Target, an ATP-binding cassette domain-containing protein from Actinomycetes: MTRGTAPLLAEISANIPAGFCTAVIGASGAGKSTLLRLLNRLAEPTTGRIMLDGVPLADMDVLALRRRVGLVAQTPVLLTGRVLEEVRVGRQGLSEAKVAELLGRVGLGPKFIARATGELSGGEVQRVCLARALAVEPETLLLDEPTSALDSASAEIIGALVNDFVREGGSVVLVSHDHGLIDSVAAQVLLLEDGRLVACARPGGIDTDSTFRSQSKPSAMSRSGCGLTR

Starting binder, a nanobody (VHH): EVQLVESGGGLVQPGGSLTLSCAASGFTFSAYGMAWYRQAPGKKRELVAGITYEGNTNYMDSVKGRFTISRDNAKNSVYLQMNSLRAEDTAVYYCAAIDFLGSLIAYWGQGTLVTVSS

Structure prediction before any mutation:
């Protein structure tokens, strides 16, 4: 039973396995950004519930959740006037050397540490905000179009970062329309259409009958199925 | 219903002072970072000052030493004390509630006008 006029997302049941990258695709307005906001409790579901490692998100402390599950929005906001201060927002004790290391992981040279945030390009803003999210050492990253302002070389750096993060035991939920990026990083792909999950498959193999192909390495989170597993 | 309501704007002479207030309701105030943004005529909206849920503060360079952001979680309020005001501080000032680490602005206020003129 719906609790309002028309829900932005309806009747989604999915499993997002720990230790993998899951891509979310679909047309503009399909509910992709809303899904990311639900996963970090910037929005609350009208019905149903969301589980992290078997614990309902509603039972968790929101601040602790957001340190564990970091969201980088498509148009992220800057909180400070300098890149050094921006990367430190969630972890004030970071050394300049550690900040430079984090900037390097997102493809920015150490000289960026002194840059004014007002001088940054859209792609540089995205990468600085990704470094800010990494500085808190999250377990999961939620990335909303992280390469939309980047050239192909810079987008490859972000793809490599996602692969490294997953290799180190992290989890990623990626909203992107960049098929090259998805093919290089995603273990599974969820297709959203009009607020509904209509397919769940490996990259390049989306099936519109909503069947889910099995993962090569299921995680501890696989106890809650996506409802689309075969 | 979420609301952020700014007050305390007005006309002031150069060198003067104002205190802006922002009263929040309809959400868990203590779980959000808070910020003041401003937009001068013909310019982009820009960050002025921010304060995390833990109370850590950050300022744009042009306002450091003149402006102080503070929050009172018991009153669900954030404040901007503005001293030594200059003509270039003339703008509409907006209160914003920010997701932890500044991933996005969850809520905006309506804005309050500050005019610095002799």
């Amino acid at each position: 039973m719906t609790r309002g006029t028309a829900p932005l997302l309806a009747e989604i049941s999915a499993n997002i396995p720990a230790g993998f990258c899951t891509a979310v695709i679909g047309a503009s307005g399909a509910g992709k950004s809303t899904l990311l906001r639900l996963l970090n409790r910037l929005a609350e579901p009208t019905t149903g519930r969301i589980m992290l490692d078997g614990v309902p998100l509603a039972d968790m402390d929101v601040l602790a959740l957001r340190r564990r599950v970091g969201l980088v929005a498509q148009t992220p906001v800057l909180l400070t006037g300098r890149v050094l201060e921006e990367v430190r927002v969630g972890r004030q004790g970071l050394s300049e050397a550690k900040v430079a290391e984090l900037l390097g992981r997102v493809g920015l040279g150490p000289k960026f540490i002194a840059r004014a945030t007002g001088e940054l390009s859209g792609g540089e803003v995205q990468r600085v905000c990704l470094a800010r999210a990494l500085a808190v050492e999250p377990e999961t990253l939620l990335l909303d179009e992280p390469t939309s302002a980047l050239d192909s070389a810079s987008a490859e750096i972000i793809g490599a970062l996602v692969n490294d993060f997953v290799r180190e035991g992290g989890s990623v939920v990626l909203v992107s329309h960049d098929h090259g990026l998805i093919d290089s990083v995603a273990a599974q792909v969820l297709l959203l259409e009009d607020g509904r999950l209509v397919a769940c498959a490996r990259p390049g193999g989306i099936d519109t009958d909503s069947t889910f192909r099995s993962q090569s390495k299921p995680s501890a989170m696989s106890r809650s199925g996506c409802g689309l597993t075969r | 219903e979420v609301q952020l309501v700014e007050s305390g704007g007005g006309l002031v002479q150069p060198g003067g002072s104002l205190t802006l207030s922002c009263a929040a309701s309809g959400f868990t105030f203590s779980a959000y970072g808070m910020a003041w943004y401003r937009q001068a005529p013909g310019k982009k909206r820009e960050l002025v000052a921010g304060i995390t849920y833990e109370g850590n503060t950050n300022y744009m360079d042009s306002v450091k030493g003149r402006f102080t952001i503070s929050r009172d979680n018991a009153k669900n309020s954030v404040y901007l004390q503005m001293n030594s005001l200059r003509a270039e501080d003339t703008a509409v000032y907006y209160c914003a509630a920010i997701d932890f680490l500044g991933s996005l602005i969850a809520y905006w206020g309506q804005g309050t006008l500050v005019t610095v003129s002799s």

The site combines a target loop carrying V77, L79 and T80, a strand at L71, and helices presenting R37, R66, R67 and R132. The binder's CDR3 lies across it, reaching target L42 and V136 as well. CDR1 and CDR2 meet the helix around target L63, and framework L47 rests on target L79. Residues are numbered sequentially along each chain, not by an antibody scheme. Every structure and binding effect described here is computed, not measured.

Round 1 makes G102->F in CDR3, and predicted affinity decreases. The glycine backbone hydrogen-bonds to target R132, while the mutant cannot be placed reliably. A lack of room for the ring is a plausible cause.

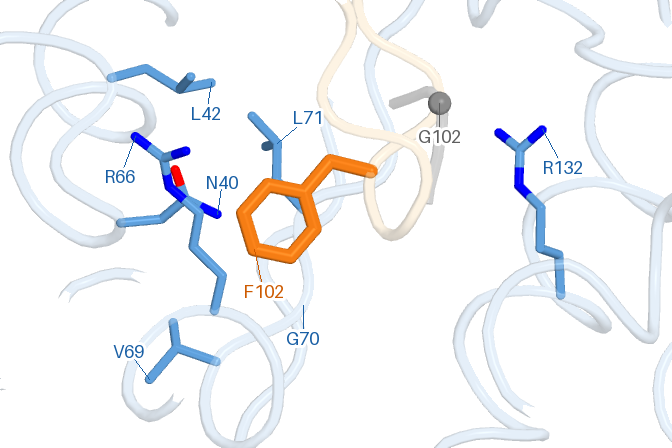
G102->F overlaid on the earlier pose near target L71 and R132, with the old residue gray, the new one orange and target residues blue. Only one of the repeated predictions is pictured each time, with dashes for its possible hydrogen bonds; only those that persist from model to model count as bonds in the text.

Round 2 tries Y32->V in CDR1, for a predicted loss. The tyrosine lies against target L42, which a short, branched valine may fail to reach. The mutant's binding mode is too uncertain to confirm this.

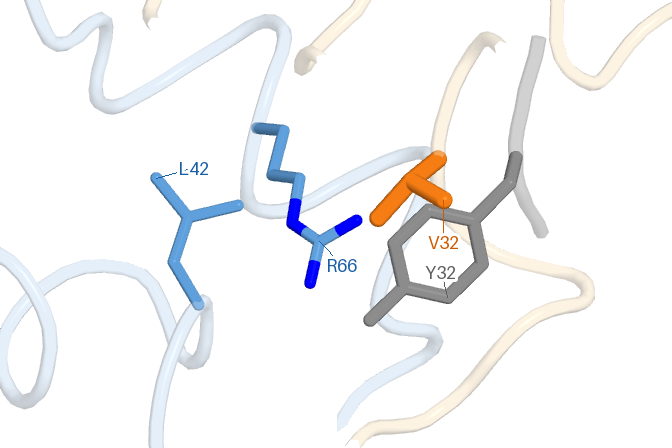
Y32->V with target L42 and R66.

In round 3, I105->F in CDR3 lowers predicted affinity. The isoleucine makes a hydrophobic contact with target V77, and no dependable arrangement emerges with phenylalanine. Both residues are nonpolar, so size or shape is the likelier problem.

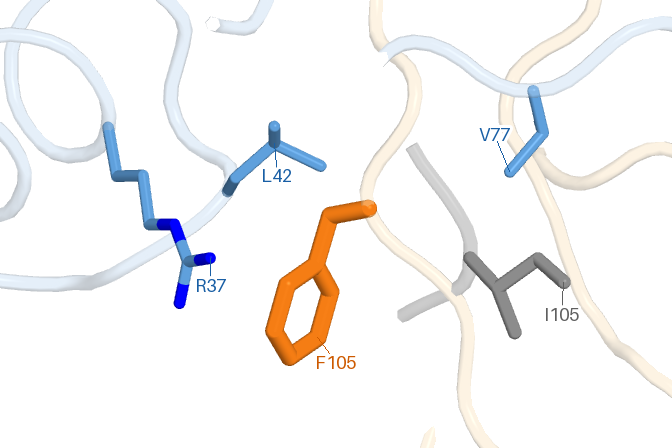
I105->F overlaid on the earlier pose, with target R37, L42 and V77.

Round 4 introduces S103->T in CDR3, and predicted affinity is about the same. Threonine keeps serine's contact with target L71 and the hydrogen bond to its backbone. It adds packing against target V72 and A73 and a backbone bond to V77. These additions bring no evident benefit, and the starting design remains the current lead.

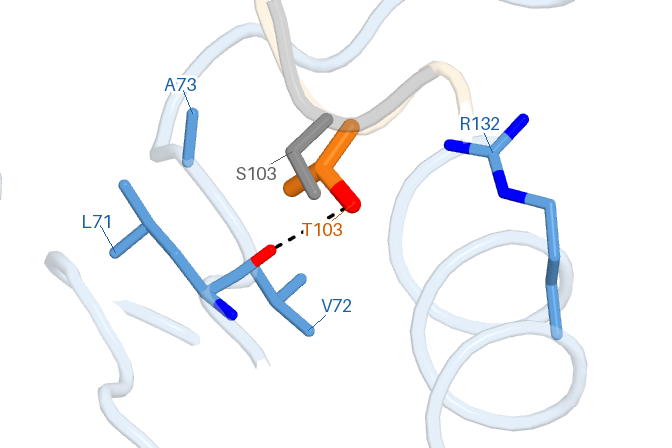
S103->T with target L71, V72, A73 and R132.

Round 5 makes N58->G in CDR2, and the predicted gain is large. The asparagine sits against target T80, whereas glycine only grazes L79 and T80. Reduced contact does not itself explain the gain, but removing the side chain may let CDR2 settle better along this loop. This design becomes the current lead.

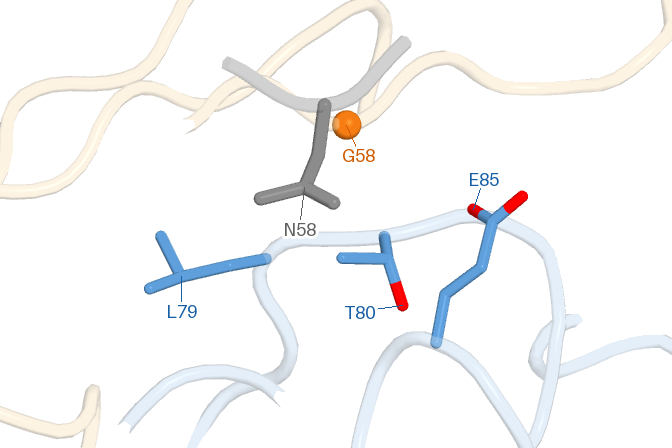
N58->G with target L79, T80 and E85.

With L101->Q in CDR3, round 6 gives lower predicted affinity. The backbone bond to target R132 survives, but leucine's packing against target V136 gives way to contact with A133 and a hydrogen bond to its backbone. The new polar bond probably does not repay the loss of a hydrophobic contact.

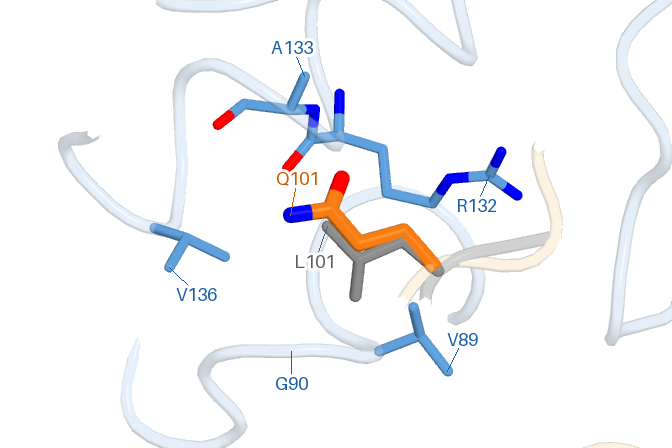
L101->Q with target R132, A133 and V136.

Round 7 tests Y59->R in CDR2, and predicted affinity decreases. Either residue makes only glancing contact with target G81. Elsewhere, the salt bridge from framework K64 to target E85 disappears, so the cost may be indirect.

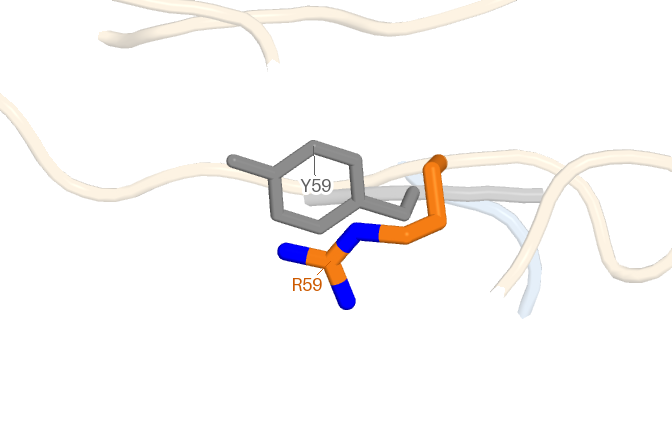
Y59->R, with no target residue near enough to be drawn.

Round 8 pairs D99->R with S103->I in CDR3, for a large predicted loss. In the current lead, D99 rests on target L42 and S103 hydrogen-bonds to the backbone of target L71. The mutant has no trustworthy placement. Arginine brings positive charge to an arginine-rich site and isoleucine removes a hydroxyl, so either could be responsible.

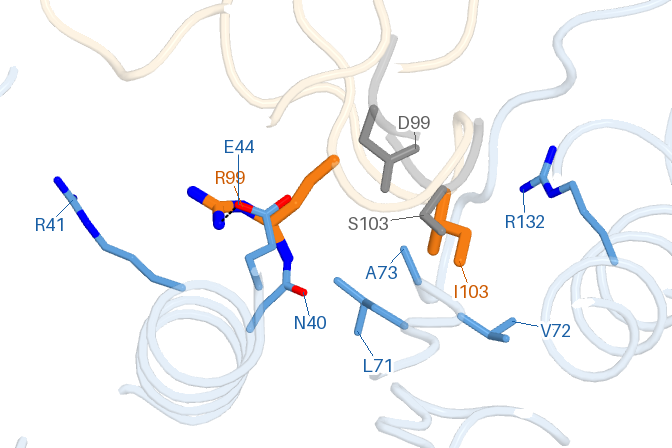
D99->R and S103->I with target N40, R41, L71 and R132.

Round 9 repeats I105->F, now alongside G58, and predicted affinity is much lower. This time the ring is modelled against target V77, the same partner as isoleucine, so the contacts do not explain the drop. Two losses on different backgrounds suggest that the smaller aliphatic side chain fits better.

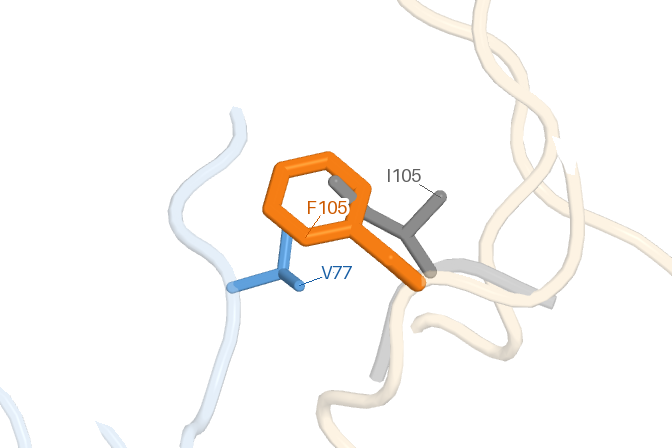
I105->F with target V77.

Round 10 combines L101->I and G102->Y, and predicted affinity decreases sharply. Both original residues bond to target R132 through their backbones. L101 also touches target V136, and G102 pairs with the backbone of target V77. The mutant's position is unresolved. An aromatic ring at 102 recalls round 1, although the altered branching at 101 may contribute.

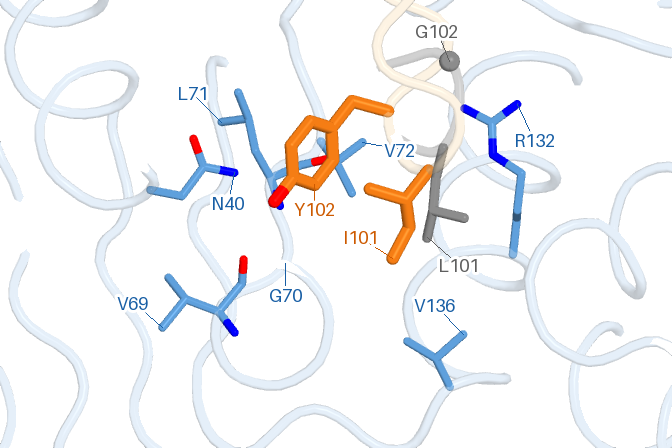
L101->I and G102->Y overlaid on the earlier pose, with target L71, R132 and V136.

In round 11, S103->G increases predicted affinity. Serine's contacts with target L71 are replaced by a backbone-to-backbone hydrogen bond with target V77. Binder F100 moves from target R66 and R67 to L79 and V89 and gains a backbone bond to R132, while binder Y53 loses its hydrogen bond to target R67. A second consecutive glycine plausibly lets CDR3 adopt a better-fitting shape. G103 joins G58 in the current lead.

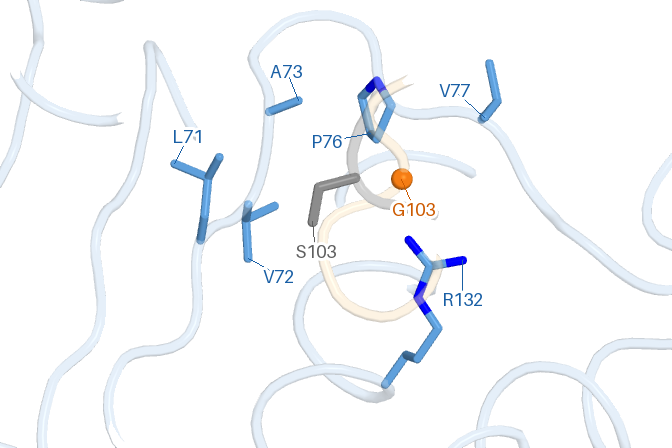
S103->G with target L71, A73, V77 and R132.

Round 12 makes G102->M and L104->D in CDR3, and predicted affinity is far lower. Methionine lies against target G70 and L71, but the backbone bond that G102 now makes with target A73 is lost. L104 packs against target R37, L42 and A73; aspartate keeps A73 and forms a salt bridge with R37 but gives up L42. The new contacts apparently do not compensate, and the loss cannot be assigned to either mutation alone.

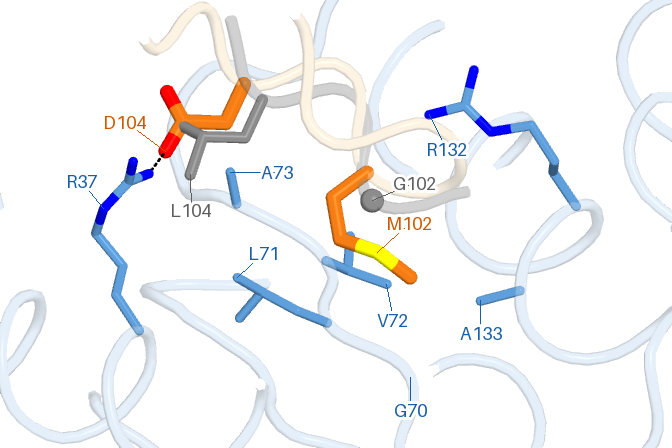
G102->M and L104->D with target R37, G70, L71 and A73.

Round 13 puts G50->R into CDR2, with a large predicted loss. Glycine only brushes target L79, and arginine hydrogen-bonds to that residue's backbone. However, binder L47 leaves target L79, binder N56 leaves target Q92, and binder E54 loses its salt bridge to target R67. The long side chain seems to push the surrounding interface out of position.

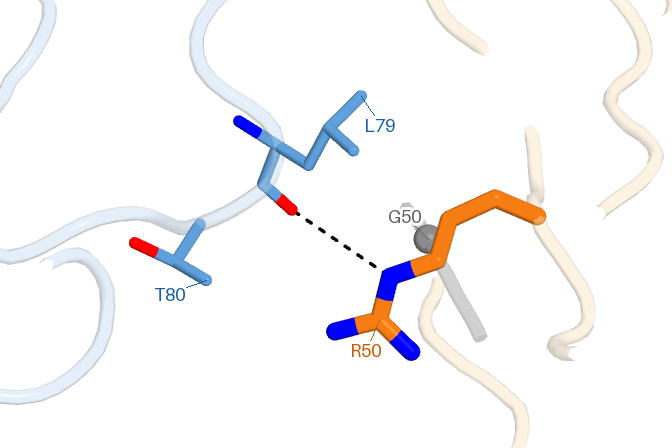
G50->R with target L79 and T80.

F100->Y and G102->V come together in round 14, and predicted affinity decreases steeply. In the current lead, F100 lies against target L79 and V89, and G102 bonds to the backbone of target A73. No reliable complex is obtained for the mutant. Valine may restrict a backbone shape open to glycine, though the added hydroxyl at 100 is not tested separately.

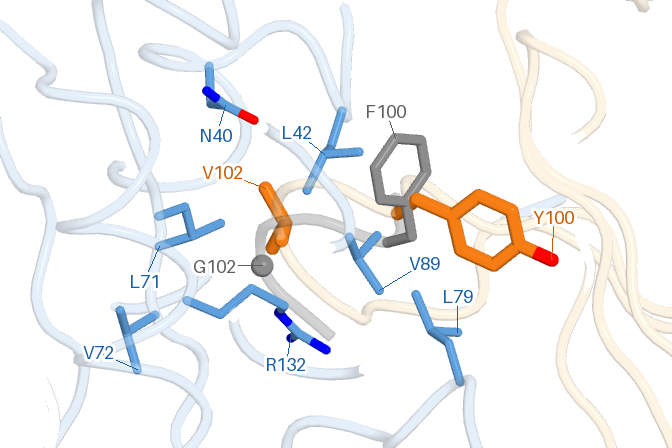
F100->Y and G102->V with target L71, L79, V89 and R132.

Round 15 pairs I98->V with F100->E in CDR3, and predicted affinity is higher. Valine retains little of isoleucine's packing against target V77 and L79. Glutamate keeps phenylalanine's contacts with target L79 and V89 and its backbone bond to R132. Binder G50 gains a backbone bond with target L79, while the salt bridge from binder E54 to target R67 is lost. Smaller side chains may let the target loop approach, and negative charge may suit this basic site, although E100 shows no salt bridge. Neither mutation is isolated, and both enter the current lead.

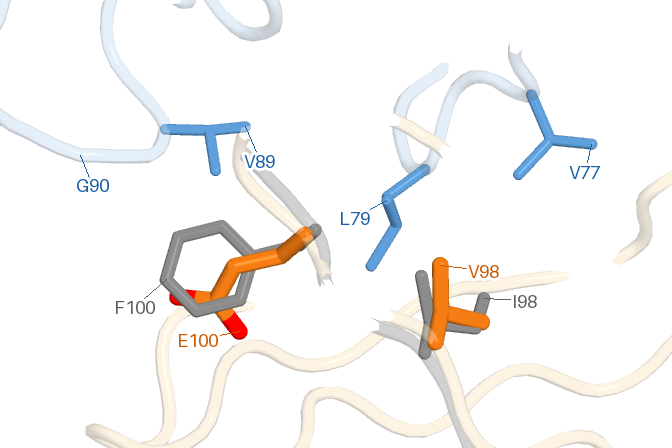
I98->V and F100->E with target V77, L79, V89 and G90.

Round 16 tries E100->W with G103->K, giving a large predicted loss. The mutant cannot be positioned with confidence, so the fate of E100's packing against target L79 and V89, and of G103's bond to target V77, is unknown. Added bulk, reduced flexibility and a more positive charge near target R132 are all possible causes.

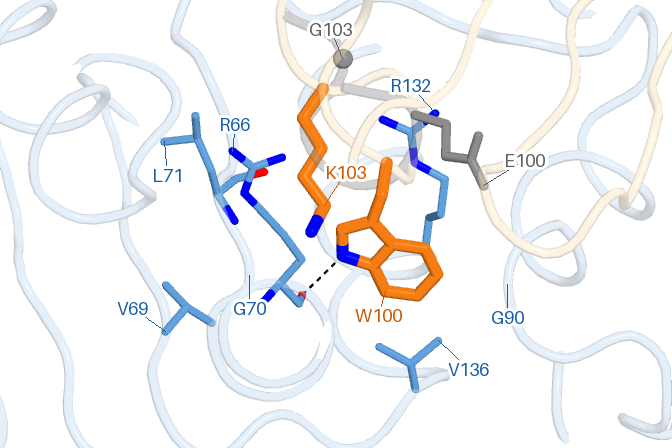
E100->W and G103->K with target R66, L71, R132 and V136.

Round 17 makes N56->S in CDR2, leaving predicted affinity essentially unchanged. Asparagine rests against target Q92, which the shorter serine hardly reaches. That contact appears to contribute little, and the current lead keeps N56.

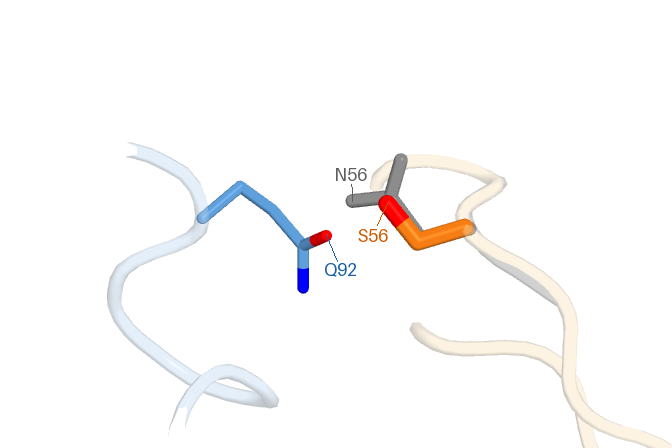
N56->S with target Q92.

The best design is the one from round 15, carrying N58->G, I98->V, F100->E and S103->G. Its predicted affinity is much higher than that of the starting nanobody, and its interface is modelled with confidence.

Final sequence: EVQLVESGGGLVQPGGSLTLSCAASGFTFSAYGMAWYRQAPGKKRELVAGITYEGNTGYMDSVKGRFTISRDNAKNSVYLQMNSLRAEDTAVYYCAAVDELGGLIAYWGQGTLVTVSS

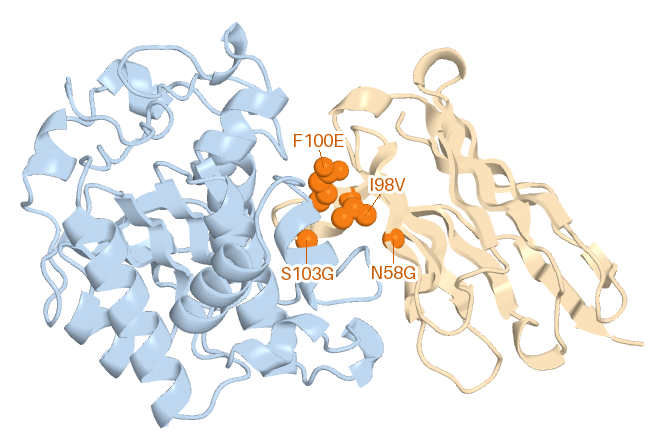
The whole final complex, with the target pale blue, the binder pale orange and side chains that differ from the start as orange spheres.

The predictions favor a binder that lays its backbone along this target. In CDR3, G102 and G103 bond to the backbones of target A73 and V77, and the main chain at 100 and 101 engages target R132. In CDR2, G50 and Y59 pair with the backbones of target L79 and G81. Glycine is the preferred residue among those tried at binder positions 50, 58, 102 and 103.

Around these bonds, the predictions favor aliphatic side chains: L101 against target V136, I105 against target V77 and, on weaker evidence, L104 against target R37, L42 and A73. Position 100 need not be aromatic, since glutamate serves well together with V98. Tyrosine is worth keeping at binder positions 32 and 59, while 56 tolerates serine. Framework D61 and K64 form salt bridges with target R82 and E85, though neither is tested directly.

The changes to avoid are bulk at binder positions 50 or 102, phenylalanine at 105 and glutamine at 101. Every variant that adds arginine or lysine also shows a predicted loss, although charge is never separated from shape or accompanying mutations. An extra side-chain hydrogen bond or salt bridge is not enough on its own to justify a mutation here, as predicted affinity appears to depend more on close backbone fit.